Minibinder variants against a Planococcaceae gamma-glutamylcyclotransferase family protein

A tyrosine on a helix, offering both an aromatic face and a hydroxyl group, is the most distinctive residue of this site on a gamma-glutamylcyclotransferase family protein from Planococcaceae. Around it lie other tyrosines, acidic side chains and a short nonpolar stretch.

Target sequence: MLLFVYGTLKQGGKYHCYLEEAELVEERAMAKGSLYDTEMGYPAMVLASEGQVEGEIYNVPEVLWPALDYLEDYSGNPEIDLYDKKKIQVKVDGKVVETLAYLAKDKNLLKTPIPTGKWEVSYSAV

Starting minibinder, 82 residues: SVEREARLYASVYQLLRMMLAELRADEDEARRTGRGTPAARRRFERKFAYFEEALRNDREEMRAFERRHGGAAGEILANFNR

Predicted structure:
């Protein structure tokens, strides 16, 4: 199953190691929507008819999905619903591909807009 | 390849074991400190059952993989599971 990732799971991201055994299919892809900084060290995406979110597409082996689901449930605030896992349309080189994506469920995650639609992965230093 | 697939199963197995241990430790701490609620306990039970099943499924995939590829696969998996 294909997964569109836009945050900490991207290459160079804090939790990219969870995708180490998954196949990178597209290193640059675009989905319609808006990106927000949750101010908890990770972004949140919502679908919209406007705006773009830049990300990557991975082919995720079936056995790996429970670990990814666990990560998204533990990614910040246990008292707030974190994410939905939904099918979305993603654009690659003018073509549309259907993928899964983790999308913000709770509006409280939508703290600060990221107008570029691109989460800047950072090198975690001590 | 056989090595890549073996790494996949071994990596997932270790991740799921770590997650189950972490989930149980969190539940034990909540009970010790009196911070557990009935709702939190039901959430823990649902998650724990989900990840236990995931761990069983990964073990079954590992065993099926070993049967398909013989001793070479078993040797690779043993190195990752040490």
């Amino acid at each position: 199953m294909l997964l569109f990732v836009y945050g900490t799971l991207k290459q160079g991201g804090k939790y990219h190691c969870y995708l180490e055994e998954a196949e990178l299919v597209e290193e640059r892809a675009m989905a319609k929507g808006s990106l927000y900084d949750t101010e908890m060290g990770y972004p949140a995406m919502v679908l919209a008819s406007e705006g773009q979110v830049e990300g990557e597409i991975y082919n995720v082996p079936e056995v790996l999905w429970p670990a990814l689901d666990y990560l998204e449930d533990y990614s910040g605030n246990p008292e707030i619903d974190l994410y939905d896992k939904k099918k979305i349309q993603v654009k690659v080189d003018g073509k549309v591909v259907e993928t899964l994506a983790y999308l913000a469920k709770d509006k409280n995650l939508l703290k600060t807009p990221i107008p570029t639609g691109k989460w800047e992965v950072s090198y975690s230093a001590v | 390849s056989v090595e890549r697939e073996a790494r996949l199963y071994a990596s997932v197995y270790q991740l799921l074991r770590m997650m189950l241990a972490e989930l149980r430790a969190d539940e034990d701490e909540a009970r010790r400190t009196g911070r557990g609620t009935p709702a939190a306990r039901r959430r823990f039970e649902r998650k724990f059952a989900y990840f236990e099943e995931a761990l069983r499924n990964d073990r079954e995939e590992m065993r099926a993989f070993e049967r398909r590829h013989g001793g070479a696969a078993g040797e690779i998996l043993a190195n990752f599971n040490r």

That tyrosine is target Y70, and the nonpolar stretch includes target V63, L64, P66 and A67. The structures and binding effects described here, however plausible, are computed and not measured. Each design is made from the best one so far, the incumbent, and compared with it.

Design 1. L8A in binder helix 1 is paired with K47R in helix 2. The starting design has no reliable placement on the target, so neither old residue has assignable contacts. Given these replacements, predicted binding drops, and the start remains the incumbent. The variant cannot be placed either, which leaves the loss unexplained.

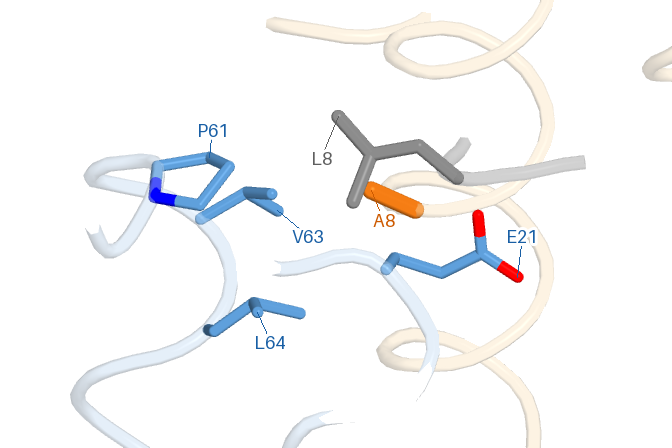
L8A is shown near target E21, P61, V63 and L64, with the old side chain gray, the new one orange and target residues blue. Only one of the repeated predictions is pictured each time, with dashes for its possible hydrogen bonds; the discussion ignores those that don't recur across predictions.

Design 2. M19Q puts an amide in helix 1, replacing a methionine whose contacts are unknown. The variant is predicted to be affinity-enhancing and becomes the incumbent. The complex now has a defined pose: Q19 hydrogen-bonds to target Y18 and the backbone of target A67, rests against target A67 and Y70, and makes a backbone hydrogen bond to the latter. The amide probably fixes the helix in place through polar bonds that methionine cannot readily supply.

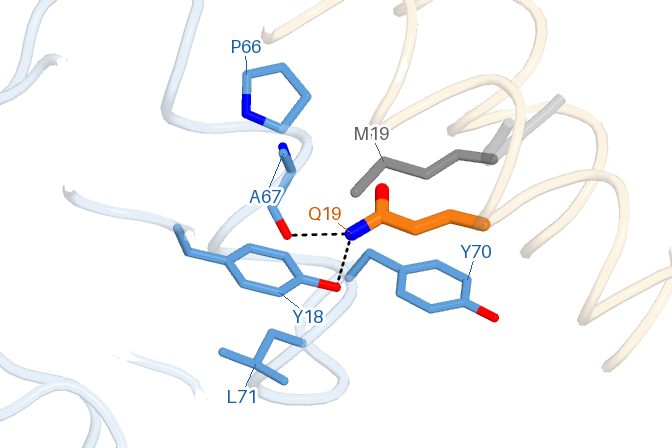
M19Q is shown with target Y18, P66, A67, Y70 and L71.

Design 3. A54V enlarges a helix 2 alanine that sits against target P66. Computed affinity decreases relative to the incumbent, and alanine stays. No dependable pose emerges. The branched valine may crowd the proline ring, and it is also less suited to a helix.

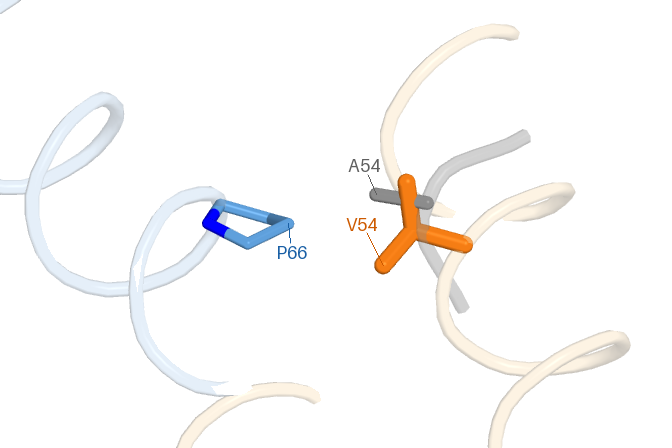
A54V is shown beside target P66.

Design 4. Y50A removes a helix 2 phenol that hydrogen-bonds to target D69. With it applied, binding is expected to be reduced, so tyrosine is kept. The binder no longer settles into a clear position, plausibly because alanine has neither the reach nor the hydroxyl to meet the carboxylate.

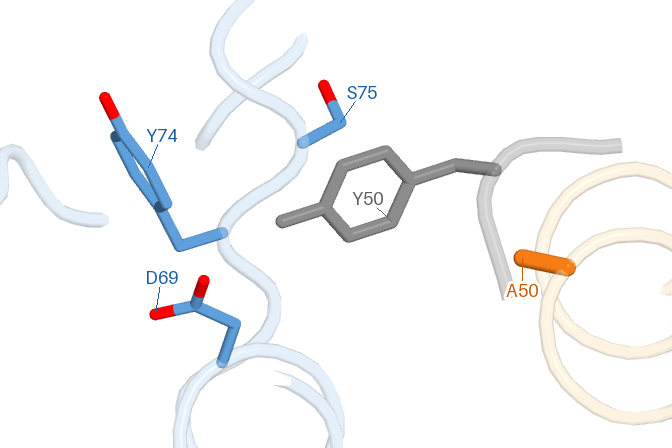
Y50A is shown with target D69, Y74 and S75.

Design 5. R7K replaces a helix 1 arginine that only grazes target E21. The complex is predicted to form about as readily, and the incumbent stands. K7 lies against target E21 and forms a salt bridge with it, but an ion pair that is probably exposed to water may add little.

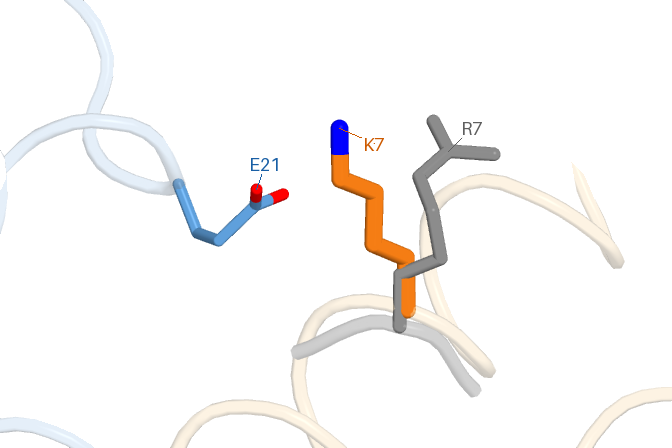
R7K is shown beside target E21.

Design 6. R46K alters a helix 2 residue that forms a salt bridge with target E79. Modelled binding stays roughly level, and the replacement is not carried forward. Lysine makes the same bridge, suggesting that either positive side chain serves.

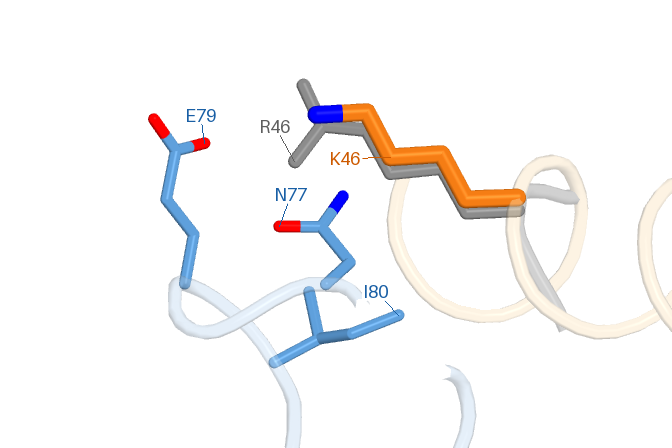
R46K is shown with target N77, E79 and I80.

Design 7. V12F places an aromatic ring in helix 1, where valine nestles against target V63 and L64. The variant is predicted to be strongly affinity-lowering and is set aside. It has no trustworthy pose. Phenylalanine is likely too large for the space that valine fills.

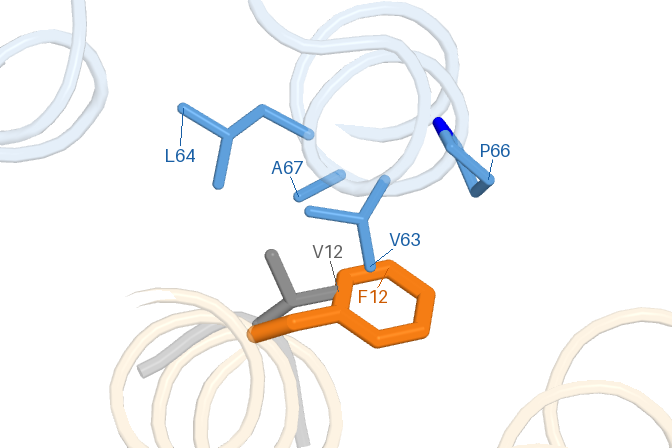
V12F is shown with target V63, L64, P66 and A67.

Design 8. R4G and V12G remove two helix 1 side chains, the first brushing target E21 and the second seated on target V63 and L64. Computed affinity falls below the incumbent's, and neither is kept. The binding geometry becomes uncertain. Lost nonpolar contact and a helix loosened by glycines are both plausible causes, and the two replacements cannot be separated.

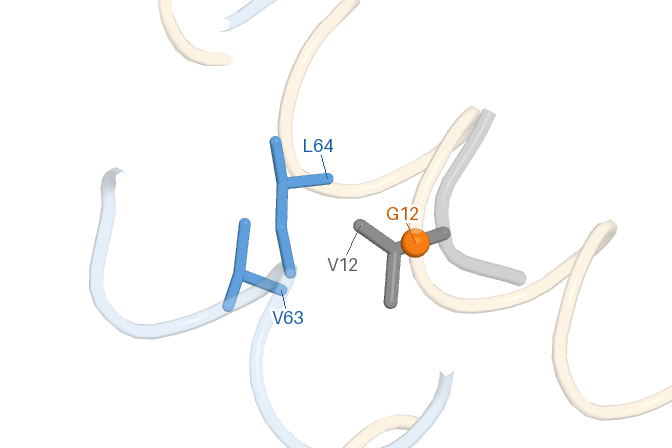
V12G is shown with target V63 and L64.

Design 9. E22R reverses the charge of a helix 1 residue hydrogen-bonded to target Y70, while E61N changes a helix 2 residue in faint contact with target V63. With both applied, predicted binding is reduced, and the incumbent stays. No reliable complex is obtained, so the contacts cannot show which replacement is responsible.

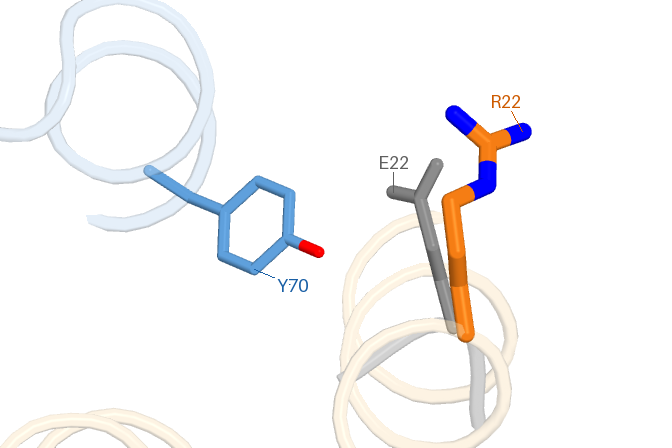
E22R, laid onto the earlier design's pose, is shown beside target Y70.

Design 10. Q19H replaces the glutamine that engages target Y18, A67 and Y70, and A54L enlarges the alanine on target P66. The complex is predicted to form far less readily, and the pair is dropped. Its placement is unresolved. Histidine may miss the amide's hydrogen bonds, and leucine may crowd the proline as suggested for valine, but neither effect is isolated.

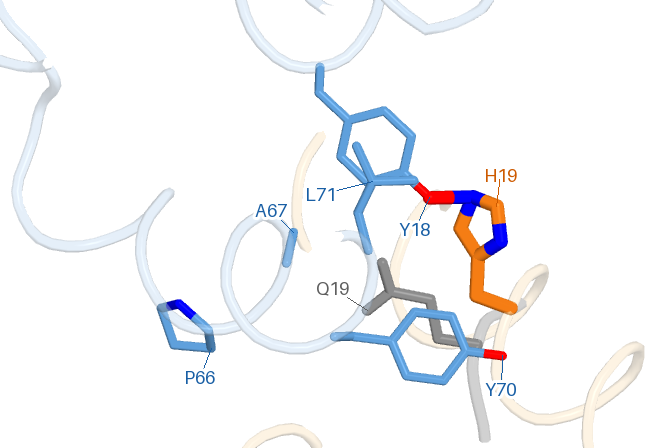
Q19H is shown with target Y18, P66, A67, Y70 and L71.

Design 11. L23S puts a small polar residue in helix 1, where leucine just reaches target Y70. Predicted binding drops, so leucine stays. The variant has no clear pose. So light a contact hardly explains the loss; leucine may instead support the binder's own fold.

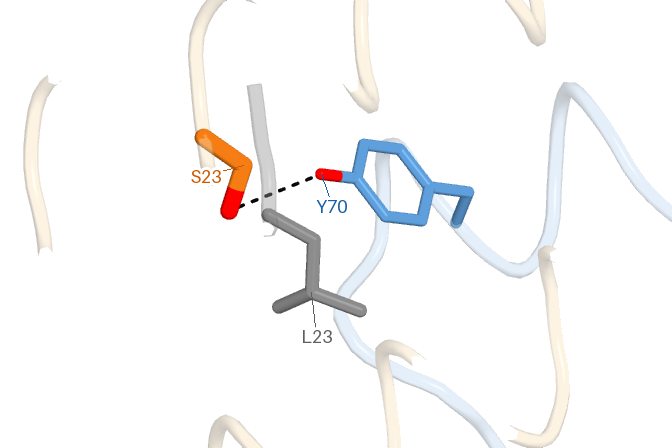
L23S is shown beside target Y70.

Design 12. D28E lengthens an acidic helix 1 residue that has no persistent target contact. The variant is predicted to be affinity-preserving and is not adopted. Glutamate finds no steady partner either, consistent with a position outside the interface.

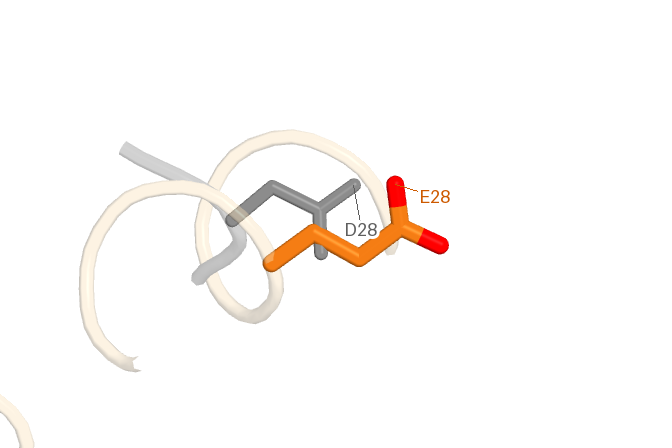
D28E is shown with no target residue near enough to draw.

Design 13. E22P replaces the helix 1 glutamate bonded to target Y70, and K47L the helix 2 lysine that forms a salt bridge with target D73. Computed affinity decreases sharply, and the incumbent holds. The binder cannot be placed with confidence. Proline may disrupt the helix and leucine cannot keep the ion pair, though their shares of the loss are unknown.

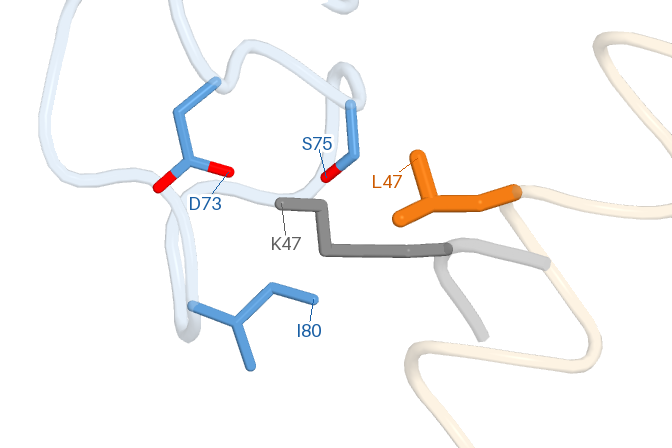
K47L is shown with target D73, S75 and I80.

Design 14. F51L trims a helix 2 residue lying against target P66, D69 and Y70. With it applied, binding is expected to be greatly enhanced, and this becomes the incumbent. L51 touches only target Y70. Binder K47 and Y50 now also lean on that tyrosine, and Y50 gains a hydrogen bond to the backbone of target P66. Meanwhile binder L8 leaves target E21, and both the Q19 backbone hydrogen bond and the E22 hydrogen bond to target Y70 disappear. The smaller side chain apparently lets helix 2 seat better, outweighing those losses.

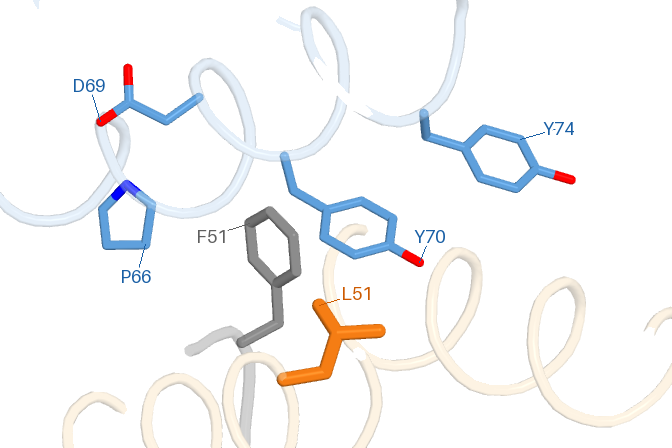
F51L is shown with target P66, D69, Y70 and Y74.

Design 15. D26E extends a helix 1 aspartate that hydrogen-bonds to target Y74. The modelled complex forms about as readily, and aspartate is retained. E26 holds no lasting target contact, so that hydrogen bond seems to contribute little.

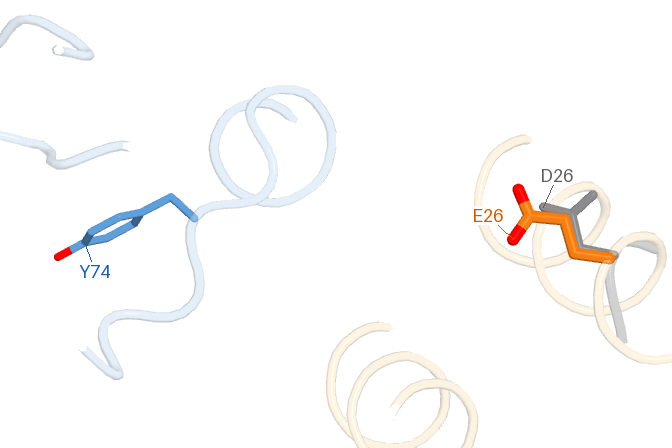
D26E is shown beside target Y74.

Design 16. L23F enlarges the helix 1 leucine that skims target Y70. Predicted binding drops steeply, and the replacement is discarded. No dependable pose remains. Since serine also loses here, the position seems to need a nonpolar side chain of moderate size, with a ring perhaps crowding the binder's core or the target tyrosine.

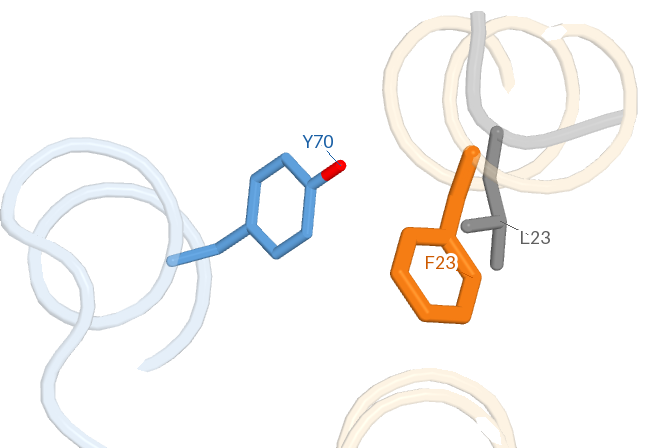
L23F is shown beside target Y70.

Design 17. V2D adds a charge at the start of helix 1, where valine has no regular target partner. The variant is predicted to leave affinity about the same and is not kept. D2 also stays clear of the target. Binder L8 regains its contact with target E21, apparently to little effect.

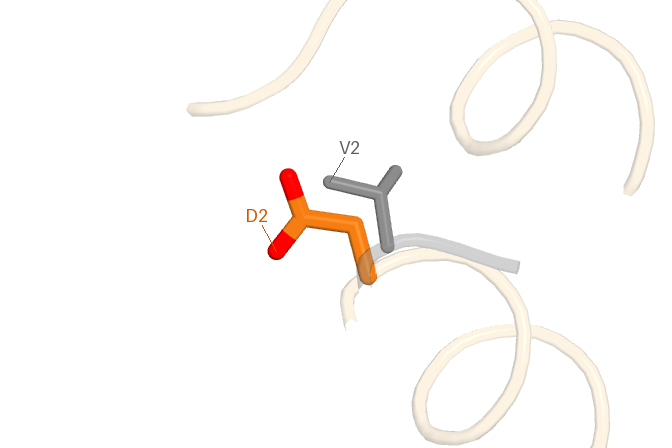
V2D is shown with no target residue in drawing range.

Design 18. N57D turns a helix 2 amide with no stable target contact into an acid. Computed affinity roughly matches that of the incumbent, which stays. D57 likewise has no steady partner. Binder Q19 loses its packing against target A67, a shift that seems to be tolerated.

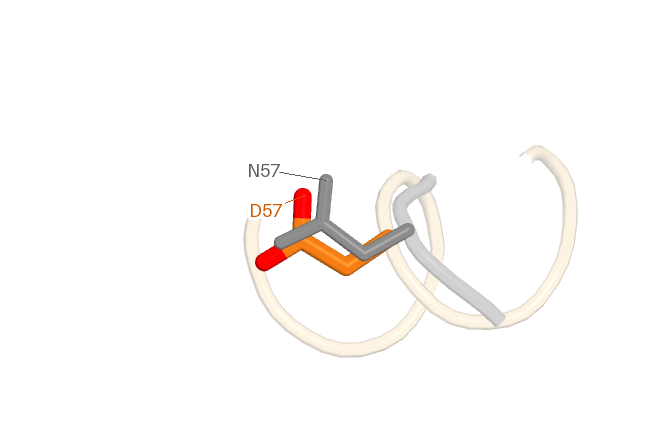
N57D is shown with no target residue close enough to appear.

Design 19. D58I and E61L make two acidic helix 2 positions nonpolar; D58 has no sustained target contact, and E61 grazes target V63. With both applied, predicted binding is greatly enhanced, and the pair is carried forward. I58 and L61 each touch target V63 only lightly, so direct contacts do not explain the size of the gain. Removing negative charge near an acidic target, or stabilizing the binder, may help, but neither replacement can be credited alone.

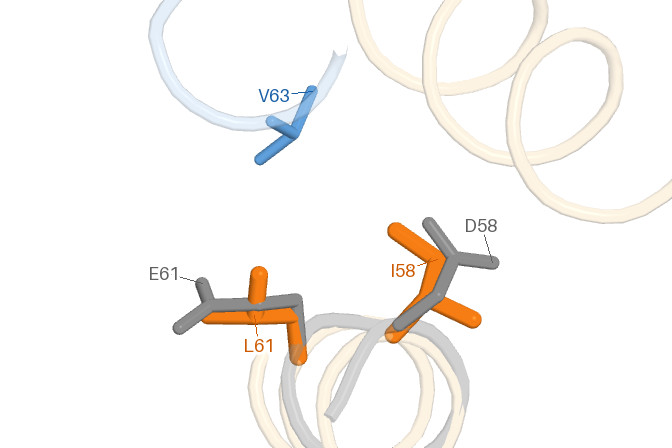
D58I and E61L are shown with target V63.

The best design overall is design 19, which carries M19Q, F51L, D58I and E61L. It ranks far above the start and has a confidently predicted interface.

Final sequence: SVEREARLYASVYQLLRMQLAELRADEDEARRTGRGTPAARRRFERKFAYLEEALRNIRELMRAFERRHGGAAGEILANFNR

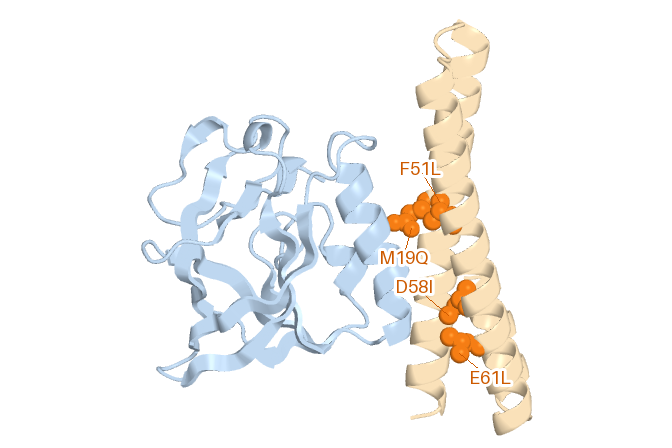
The whole final complex is shown with the target pale blue, the binder pale orange and the side chains that differ from the start as orange spheres.

The predictions favor a binder that covers the target's nonpolar stretch and gathers around target Y70. On helix 1, binder L8 meets target P61 and V63, binder Y9 meets target V63, and binder V12 meets target V63 and L64. Binder L15 and L16 cover target A67, with L15 also reaching target Y18. Binder positions 9, 15 and 16 are never varied, so their roles rest on the model alone. Position 12 appears to want a compact nonpolar side chain, and position 19 a glutamine that can hydrogen-bond to target Y18 and the A67 backbone.

On helix 2, binder K47, Y50 and L51 share target Y70. Tyrosine is favored over alanine at 50, and leucine strongly over phenylalanine at 51; lysine at 47 is replaced only in pairs, both unfavorable. The predictions also favor a small residue at binder position 54, leucine at 23, and the nonpolar pair I58 and L61 in place of acids.

They disfavor aromatic bulk at binder positions 12 and 23, serine at 23, larger residues at 54, and the combinations that put glycine or proline into helix 1. The replacements tried at binder positions 2, 7, 26, 28, 46 and 57 change little, so predicted affinity seems to depend more on well-sized side chains at the centre of the site than on extra polar contacts at its rim.